# Designing a minibinder for a Streptomyces DUF317 protein

The target is a DUF317 domain-containing protein from Streptomyces, possibly a single domain of it.

Target sequence: MTVWWPLPKGLDAVLLPAGEWWDAVRVPAYLGEGVLTRLGSASGAVIRDPYGSRLYWLVEPESAQGWSFCEFAAVQVLGEASWVTVPPSSRLHPPGPHWAVPCTPAGSLTPTAALHAALHATITQNLGPRPRPAPPQQAAPSQTAPTQAAPSQERG

Its site combines strand residues, including Leu15, Arg26, Asp49, Arg54 and Trp83, with loops carrying Ala13, Tyr51 and Glu80. The 90-residue binder meets it mainly through helices 1 and 4.

Starting binder: HLSLEEIPQIQVDAMNKGRIPVDLQLEVLRILKKEAKNLKPEHREKALKVLDDAIKAAEEVKKAGEPYVEIGDKFQDIINVPALIAKEKQ

Predicted complex (target, then binder):
Amino acid sequence: MTVWWPLPKGLDAVLLPAGEWWDAVRVPAYLGEGVLTRLGSASGAVIRDPYGSRLYWLVEPESAQGWSFCEFAAVQVLGEASWVTVPPSSRLHPPGPHWAVPCTPAGSLTPTAALHAALHATITQNLGPRPRPAPPQQAAPSQTAPTQAAPSQERG
Amino acid sequence: HLSLEEIPQIQVDAMNKGRIPVDLQLEVLRILKKEAKNLKPEHREKALKVLDDAIKAAEEVKKAGEPYVEIGDKFQDIINVPALIAKEKQ
């Protein structure tokens, strides 16, 4: 299978820079498994890292930068200043990083708005409609941040 | 002696194996800490905290006589430090 970015084809994972072909959205697995279910066939490629208990969605670069979720959700957007451990295309199972949703010829990326909506719904279902410790955040890309020293939707 | 340029391959090898020799991890972390002191102020404090926490954890593994550090939930944060260093050197 051929994709438009350097998907590893050997036996080992490699480090690839986020920000070049895609950004990665890192989600704790207990939330991320619910996001997979809600997205179904709308999901693009997803990396599962069993060491960190994280799922990573590949999205269009810069498209998730304005996201704000409560800090307990621990959602992180990995962009230009991050490297991501990318498993080889043949790695579909543990141990180590593997594809929870493999890349396809049709695409590797998840539509960012669909991912945001699935994350929001999953977080609300798991943590409640009013997460207690964090102040309200911008929910959509074009919104501006409040002035508070708020939440963990940081990028590394 | 390790160079900064060798660290990415060491880190991916650790991810492929699920563990890294404790002394190698400490050497990697010390090199990264030296370089992280030169990061822009907006990134420096967070990077140094990640590295200091990782050094403390590896030192506890070494003190316990264990030969390896198991890859855990903080390893991606460690990987992101050399990525940030490389970006700022461009």

All structures and outcomes here are computed, and none has been measured. Every swap is in the binder, and each mutant is built from, and compared with, the best design so far.

## 1. N80S + P82K

Binder Asn80 lies against target Ser82 and hydrogen-bonds to the backbone of target Trp83, which binder Pro82 also touches. With these swaps, the mutant is predicted to bind far worse. No reliable pose emerges; serine may be too short for the hydrogen bond, or lysine may fit poorly.

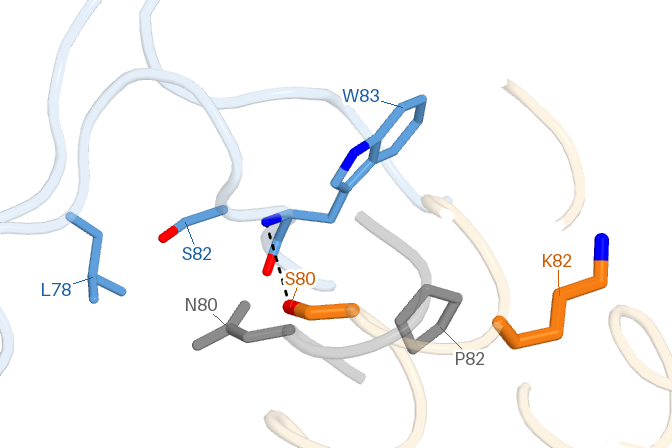
N80S + P82K near target Leu78, Ser82 and Trp83, with old side chains gray, new ones orange and target residues blue. These views use one predicted model apiece and draw its polar contacts as dashes; some don't hold up in repeat predictions, and the text doesn't count them.

## 2. N16L + I71E + D73G + I79V

Binder Asn16 hydrogen-bonds to the backbone of target Ala13. Binder Ile71 touches target Tyr51, binder Asp73 meets target Gly52, and binder Ile79 contacts target Leu15 and Trp83. This mutant is expected to fall far short. The pose shifts, leucine cannot keep the hydrogen bond, valine loses Trp83, and glutamate approaches the like-charged target Asp49. Any of these could contribute.

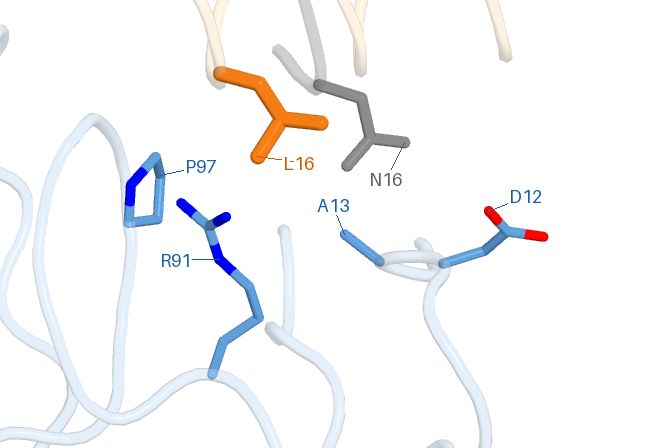
N16L with target Asp12, Ala13 and Pro97.

## 3. P8W + D73W

Binder Pro8 rests on target Trp83, and binder Asp73 on target Gly52. According to the model, these swaps greatly decrease binding. The binder finds no dependable placement, perhaps because the bulky rings crowd the interface.

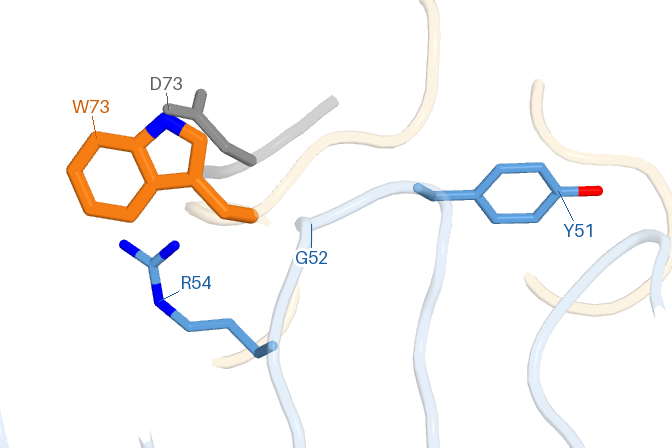
D73W with target Tyr51, Gly52 and Arg54.

## 4. P8K + K74S

Binder Pro8 touches target Trp83, while binder Lys74 has no lasting target contact. When these swaps are introduced, predicted binding improves, and both are kept. The new lysine reaches target Leu15 as well as Trp83, probably using its hydrocarbon stem. Ser74 makes no steady contact, though an indirect contribution remains possible.

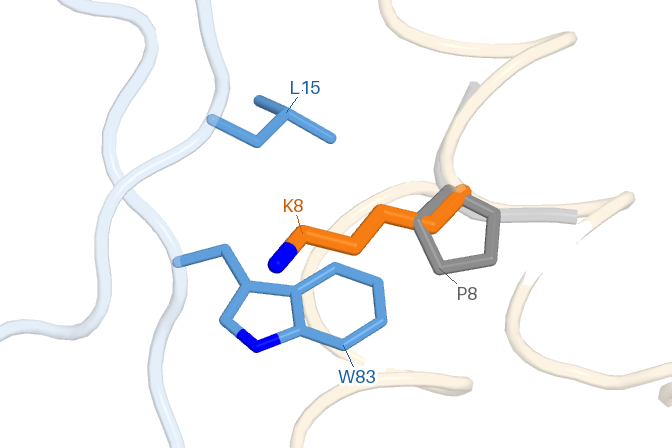
P8K with target Leu15 and Trp83.

## 5. D73G + K87E

Binder Asp73 sits against target Gly52, and binder Lys87 forms a salt bridge with target Glu80. The prediction for this pair is weaker binding. Glycine gains a backbone hydrogen bond to target Arg54, but glutamate places a negative charge beside Glu80. Trading attraction for repulsion plausibly explains part of the loss.

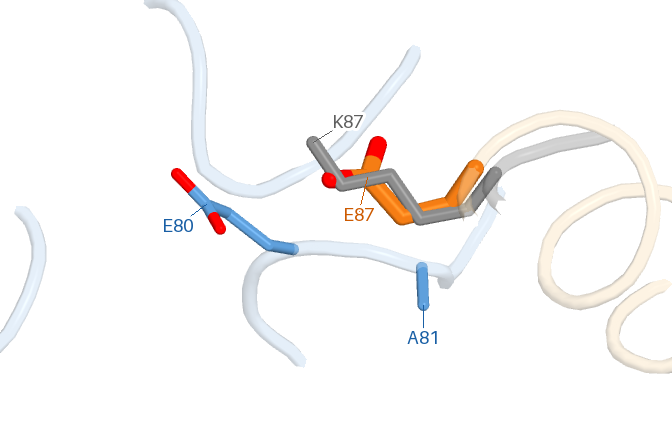
K87E with target Glu80 and Ala81.

## 6. Q76K + P82S

Binder Gln76 hydrogen-bonds to the backbone of target Trp83, which binder Pro82 also contacts. With these swaps, the modelled mutant outbinds the best design so far and replaces it. Lysine pairs with target Asp49 and hydrogen-bonds to the backbone of target Tyr51, while serine stays against Trp83. Binder Asp73 gains salt bridges to target Arg26 and Arg54. Charge pairing may help, as may removing a proline from helix 4.

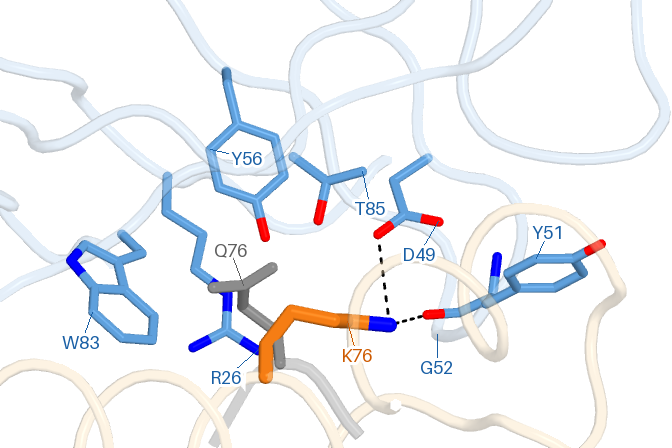
Q76K with target Arg26, Asp49, Tyr51 and Trp83.

## 7. I71K + L84F

Binder Ile71, in a loop, leans on target Tyr51, and binder Leu84 grazes target Ala81. Given these swaps, binding is expected to fall far below the best design so far. The pose is uncertain; a charged side chain may suit the tyrosine ring less well, or phenylalanine may lack room.

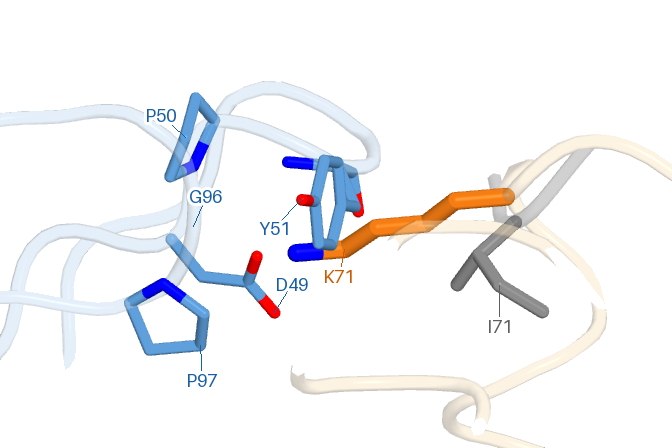
I71K, superimposed on the earlier design's pose, with target Asp49, Tyr51 and Pro97.

## 8. K8H + D73N + N80F + A83G

Binder Lys8, Asn80 and Ala83 all engage target Trp83, while binder Asp73 pairs with target Arg26 and Arg54. The model indicates a large decrease in binding. With no convincing pose, the cause is unclear, but the swaps remove a negative charge and a hydrogen-bonding side chain, and glycine can loosen a helix.

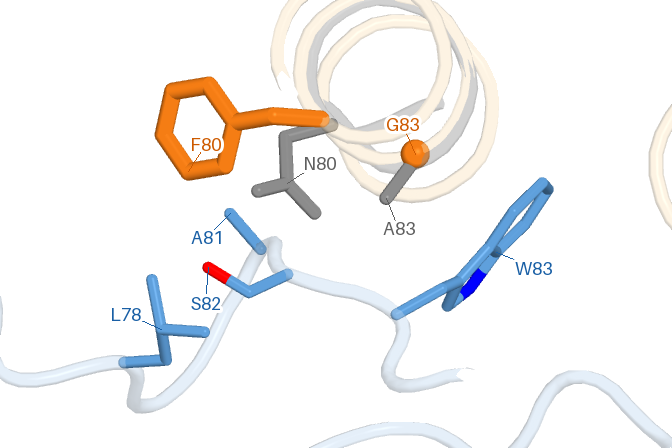
N80F + A83G, overlaid on the earlier design's pose, with target Ala81, Ser82 and Trp83.

## 9. Q11F + N80K + S82T + L84I

Binder Gln11 and Leu84 only brush the target. Binder Asn80 bonds to the backbone of target Trp83, which binder Ser82 touches. When these swaps are made, predicted binding declines sharply. Phenylalanine meets target Leu15, and lysine bonds to target Ala81, Ser82 and Gly156 instead of Trp83. Binder Asn16 loses its hold on target Asp12 and Ala13. The new contacts apparently do not compensate.

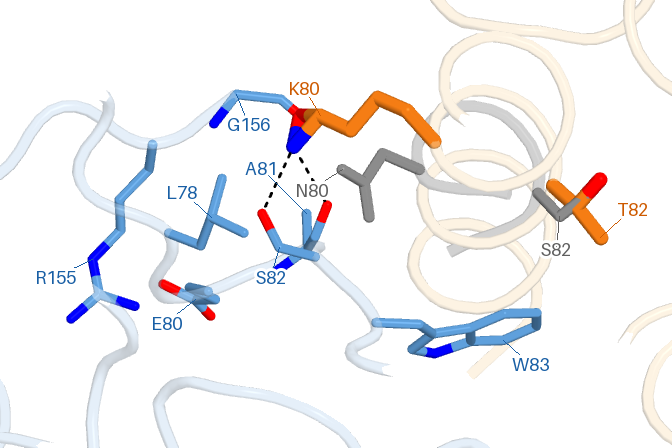
N80K + S82T with target Ala81, Ser82, Trp83 and Gly156.

## 10. A83F + L84W

Binder Ala83 nestles against target Ser82 and Trp83, and binder Leu84 skims target Ala81. The computed verdict is much weaker binding. No clear pose forms, suggesting that large rings keep this end of helix 4 from seating.

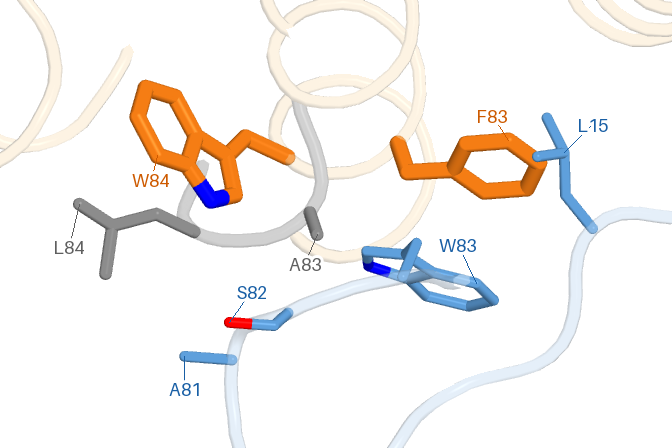
A83F + L84W with target Leu15, Ala81, Ser82 and Trp83.

## 11. V50I + D73S

Binder Val50, in helix 3, has no stable target contact, whereas binder Asp73 bridges target Arg26 and Arg54. With these swaps, the mutant is predicted to underperform badly. Its placement is unreliable. Losing the negative charge is the likelier cause, though isoleucine could disturb the binder's fold.

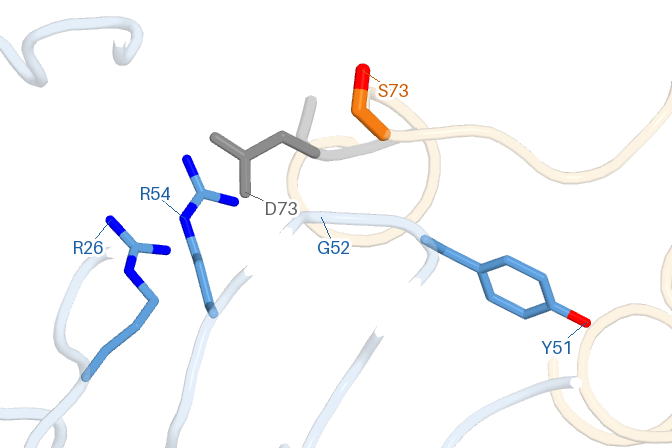
D73S with target Arg26, Gly52 and Arg54.

## 12. V12L + K76Q + S82P + A86K

Binder Val12 contacts target Val14 and Leu15, binder Lys76 pairs with target Asp49, and binder Ser82 and Ala86 flank target Trp83. This mutant is expected to fall well short, by a large margin. Leucine adds contact with target Ala13, and glutamine bonds to the Trp83 backbone, but Lys86 hardly reaches that residue. Binder Asp73 also loses target Arg26. Weaker packing or the restored proline could be responsible.

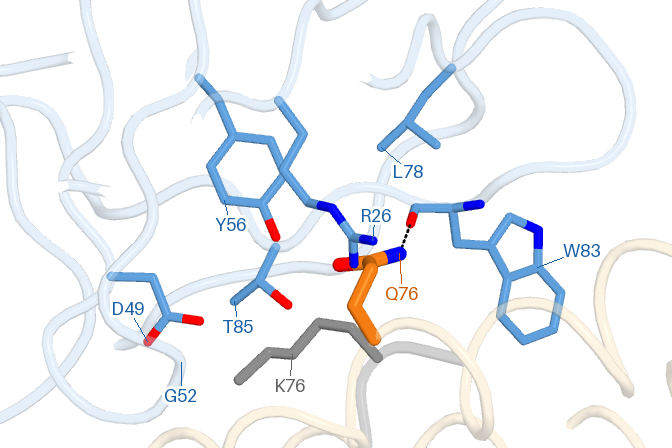
K76Q with target Arg26, Asp49, Leu78 and Trp83.

## 13. D77E + A86T

Binder Asp77 forms a salt bridge with target Arg26, and binder Ala86 touches target Trp83. According to the model, these swaps greatly reduce binding, leaving no trustworthy pose. Charge is preserved, so side-chain length or threonine's branching may be the difficulty.

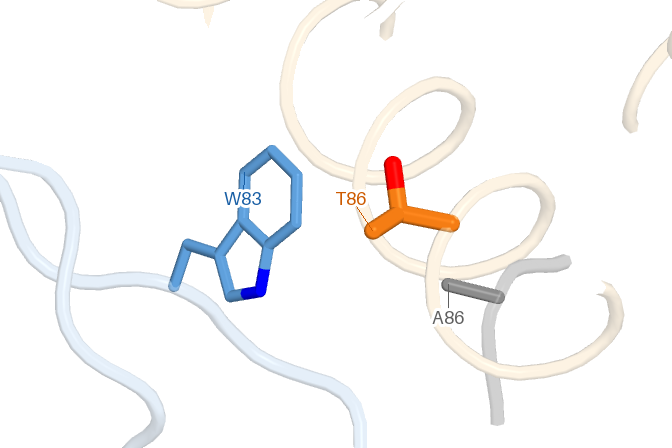
A86T with target Trp83.

## 14. M15I + S82L

Binder Met15 lies on target Thr85 and Pro97, and binder Ser82 on target Trp83. When these swaps are introduced, predicted binding drops steeply. Both new residues keep those contacts, and isoleucine adds target Tyr51. However, binder Asp73 loses target Arg26, and binder Lys76 nears the like-charged target Arg54. The changed shapes may unsettle this charge network.

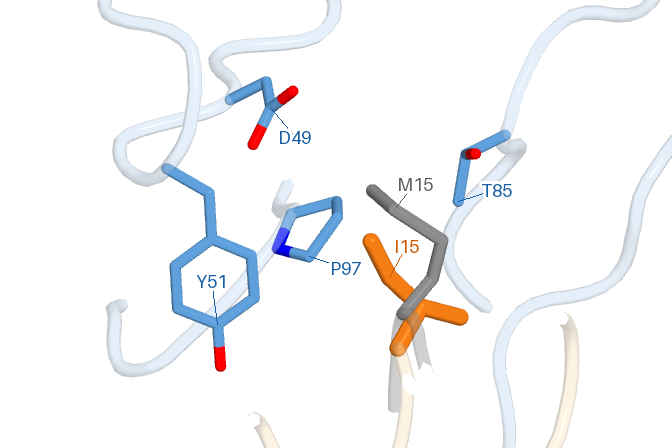
M15I with target Tyr51, Thr85 and Pro97.

## 15. V12A + A57E + V61T + K76Q

Binder Val12 contacts target Val14 and Leu15, and binder Lys76 pairs with target Asp49. Binder Ala57 and Val61, in helix 3, have no steady target contact. The prediction is improved binding, and all four swaps are kept.

Alanine retains Leu15. Glutamine touches target Arg26 and Leu78 and hydrogen-bonds to target Tyr56 and the Trp83 backbone. Binder Ala83 and Leu84 settle against target Ala81, although the salt bridges to Arg26 disappear. The smaller residue at binder position 12 may permit closer seating, but no swap is isolated. K76Q also appears in mutant 12, so its value may depend on the accompanying swaps.

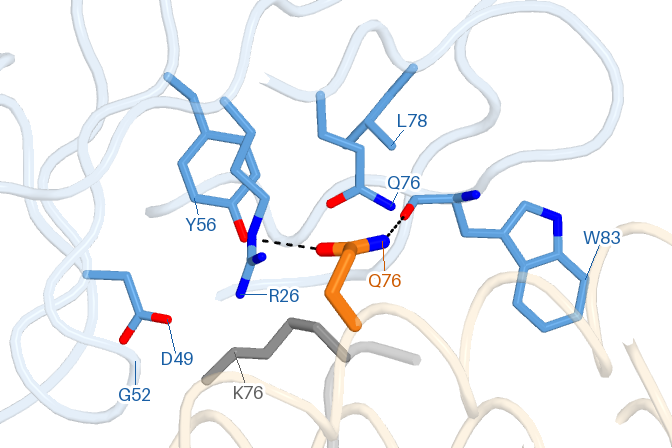
K76Q with target Arg26, Tyr56, Leu78 and Trp83.

## The overall best design

Mutant 15 is the best, with a confidently modelled interface and far better predicted binding than the start. It carries P8K + V12A + A57E + V61T + K74S + P82S, with the original glutamine back at position 76.

Final binder: HLSLEEIKQIQADAMNKGRIPVDLQLEVLRILKKEAKNLKPEHREKALKVLDDAIKEAEETKKAGEPYVEIGDSFQDIINVSALIAKEKQ

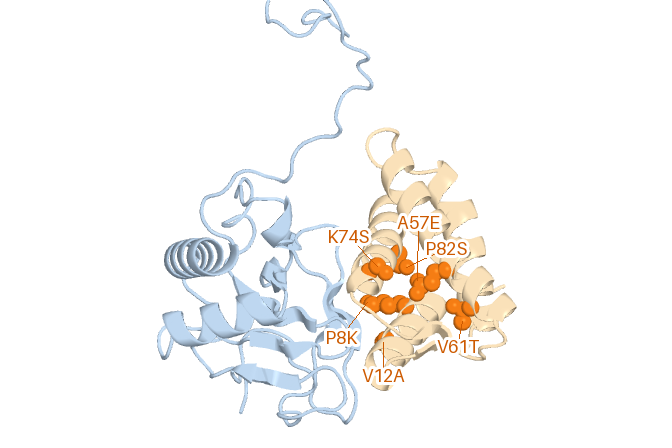
The final complex, with the target pale blue, the binder pale orange and side chains that differ from the start as orange spheres.

## What this target wants

Because swaps always come in groups, these preferences are inferences. The predictions favor a binder that surrounds target Trp83 and Leu15, using Lys8's long stem, nonpolar Ile79 and small side chains at binder positions 12, 82, 83 and 86. They favor keeping binder Met15 against target Thr85 and binder Ile71 against target Tyr51.

Among polar contacts, they favor binder Asn16 by target Ala13, binder Asn80 by target Ser82, binder Asp73 facing target Arg54, and binder Lys87 facing target Glu80. Binder position 76 accepts glutamine or lysine, depending on context.

The predictions disfavor added aromatic bulk at the interface, like charges placed beside target Asp49, Arg54 or Glu80, and replacing binder Asp73 or Asn80: every mutant that replaces either is predicted to bind worse.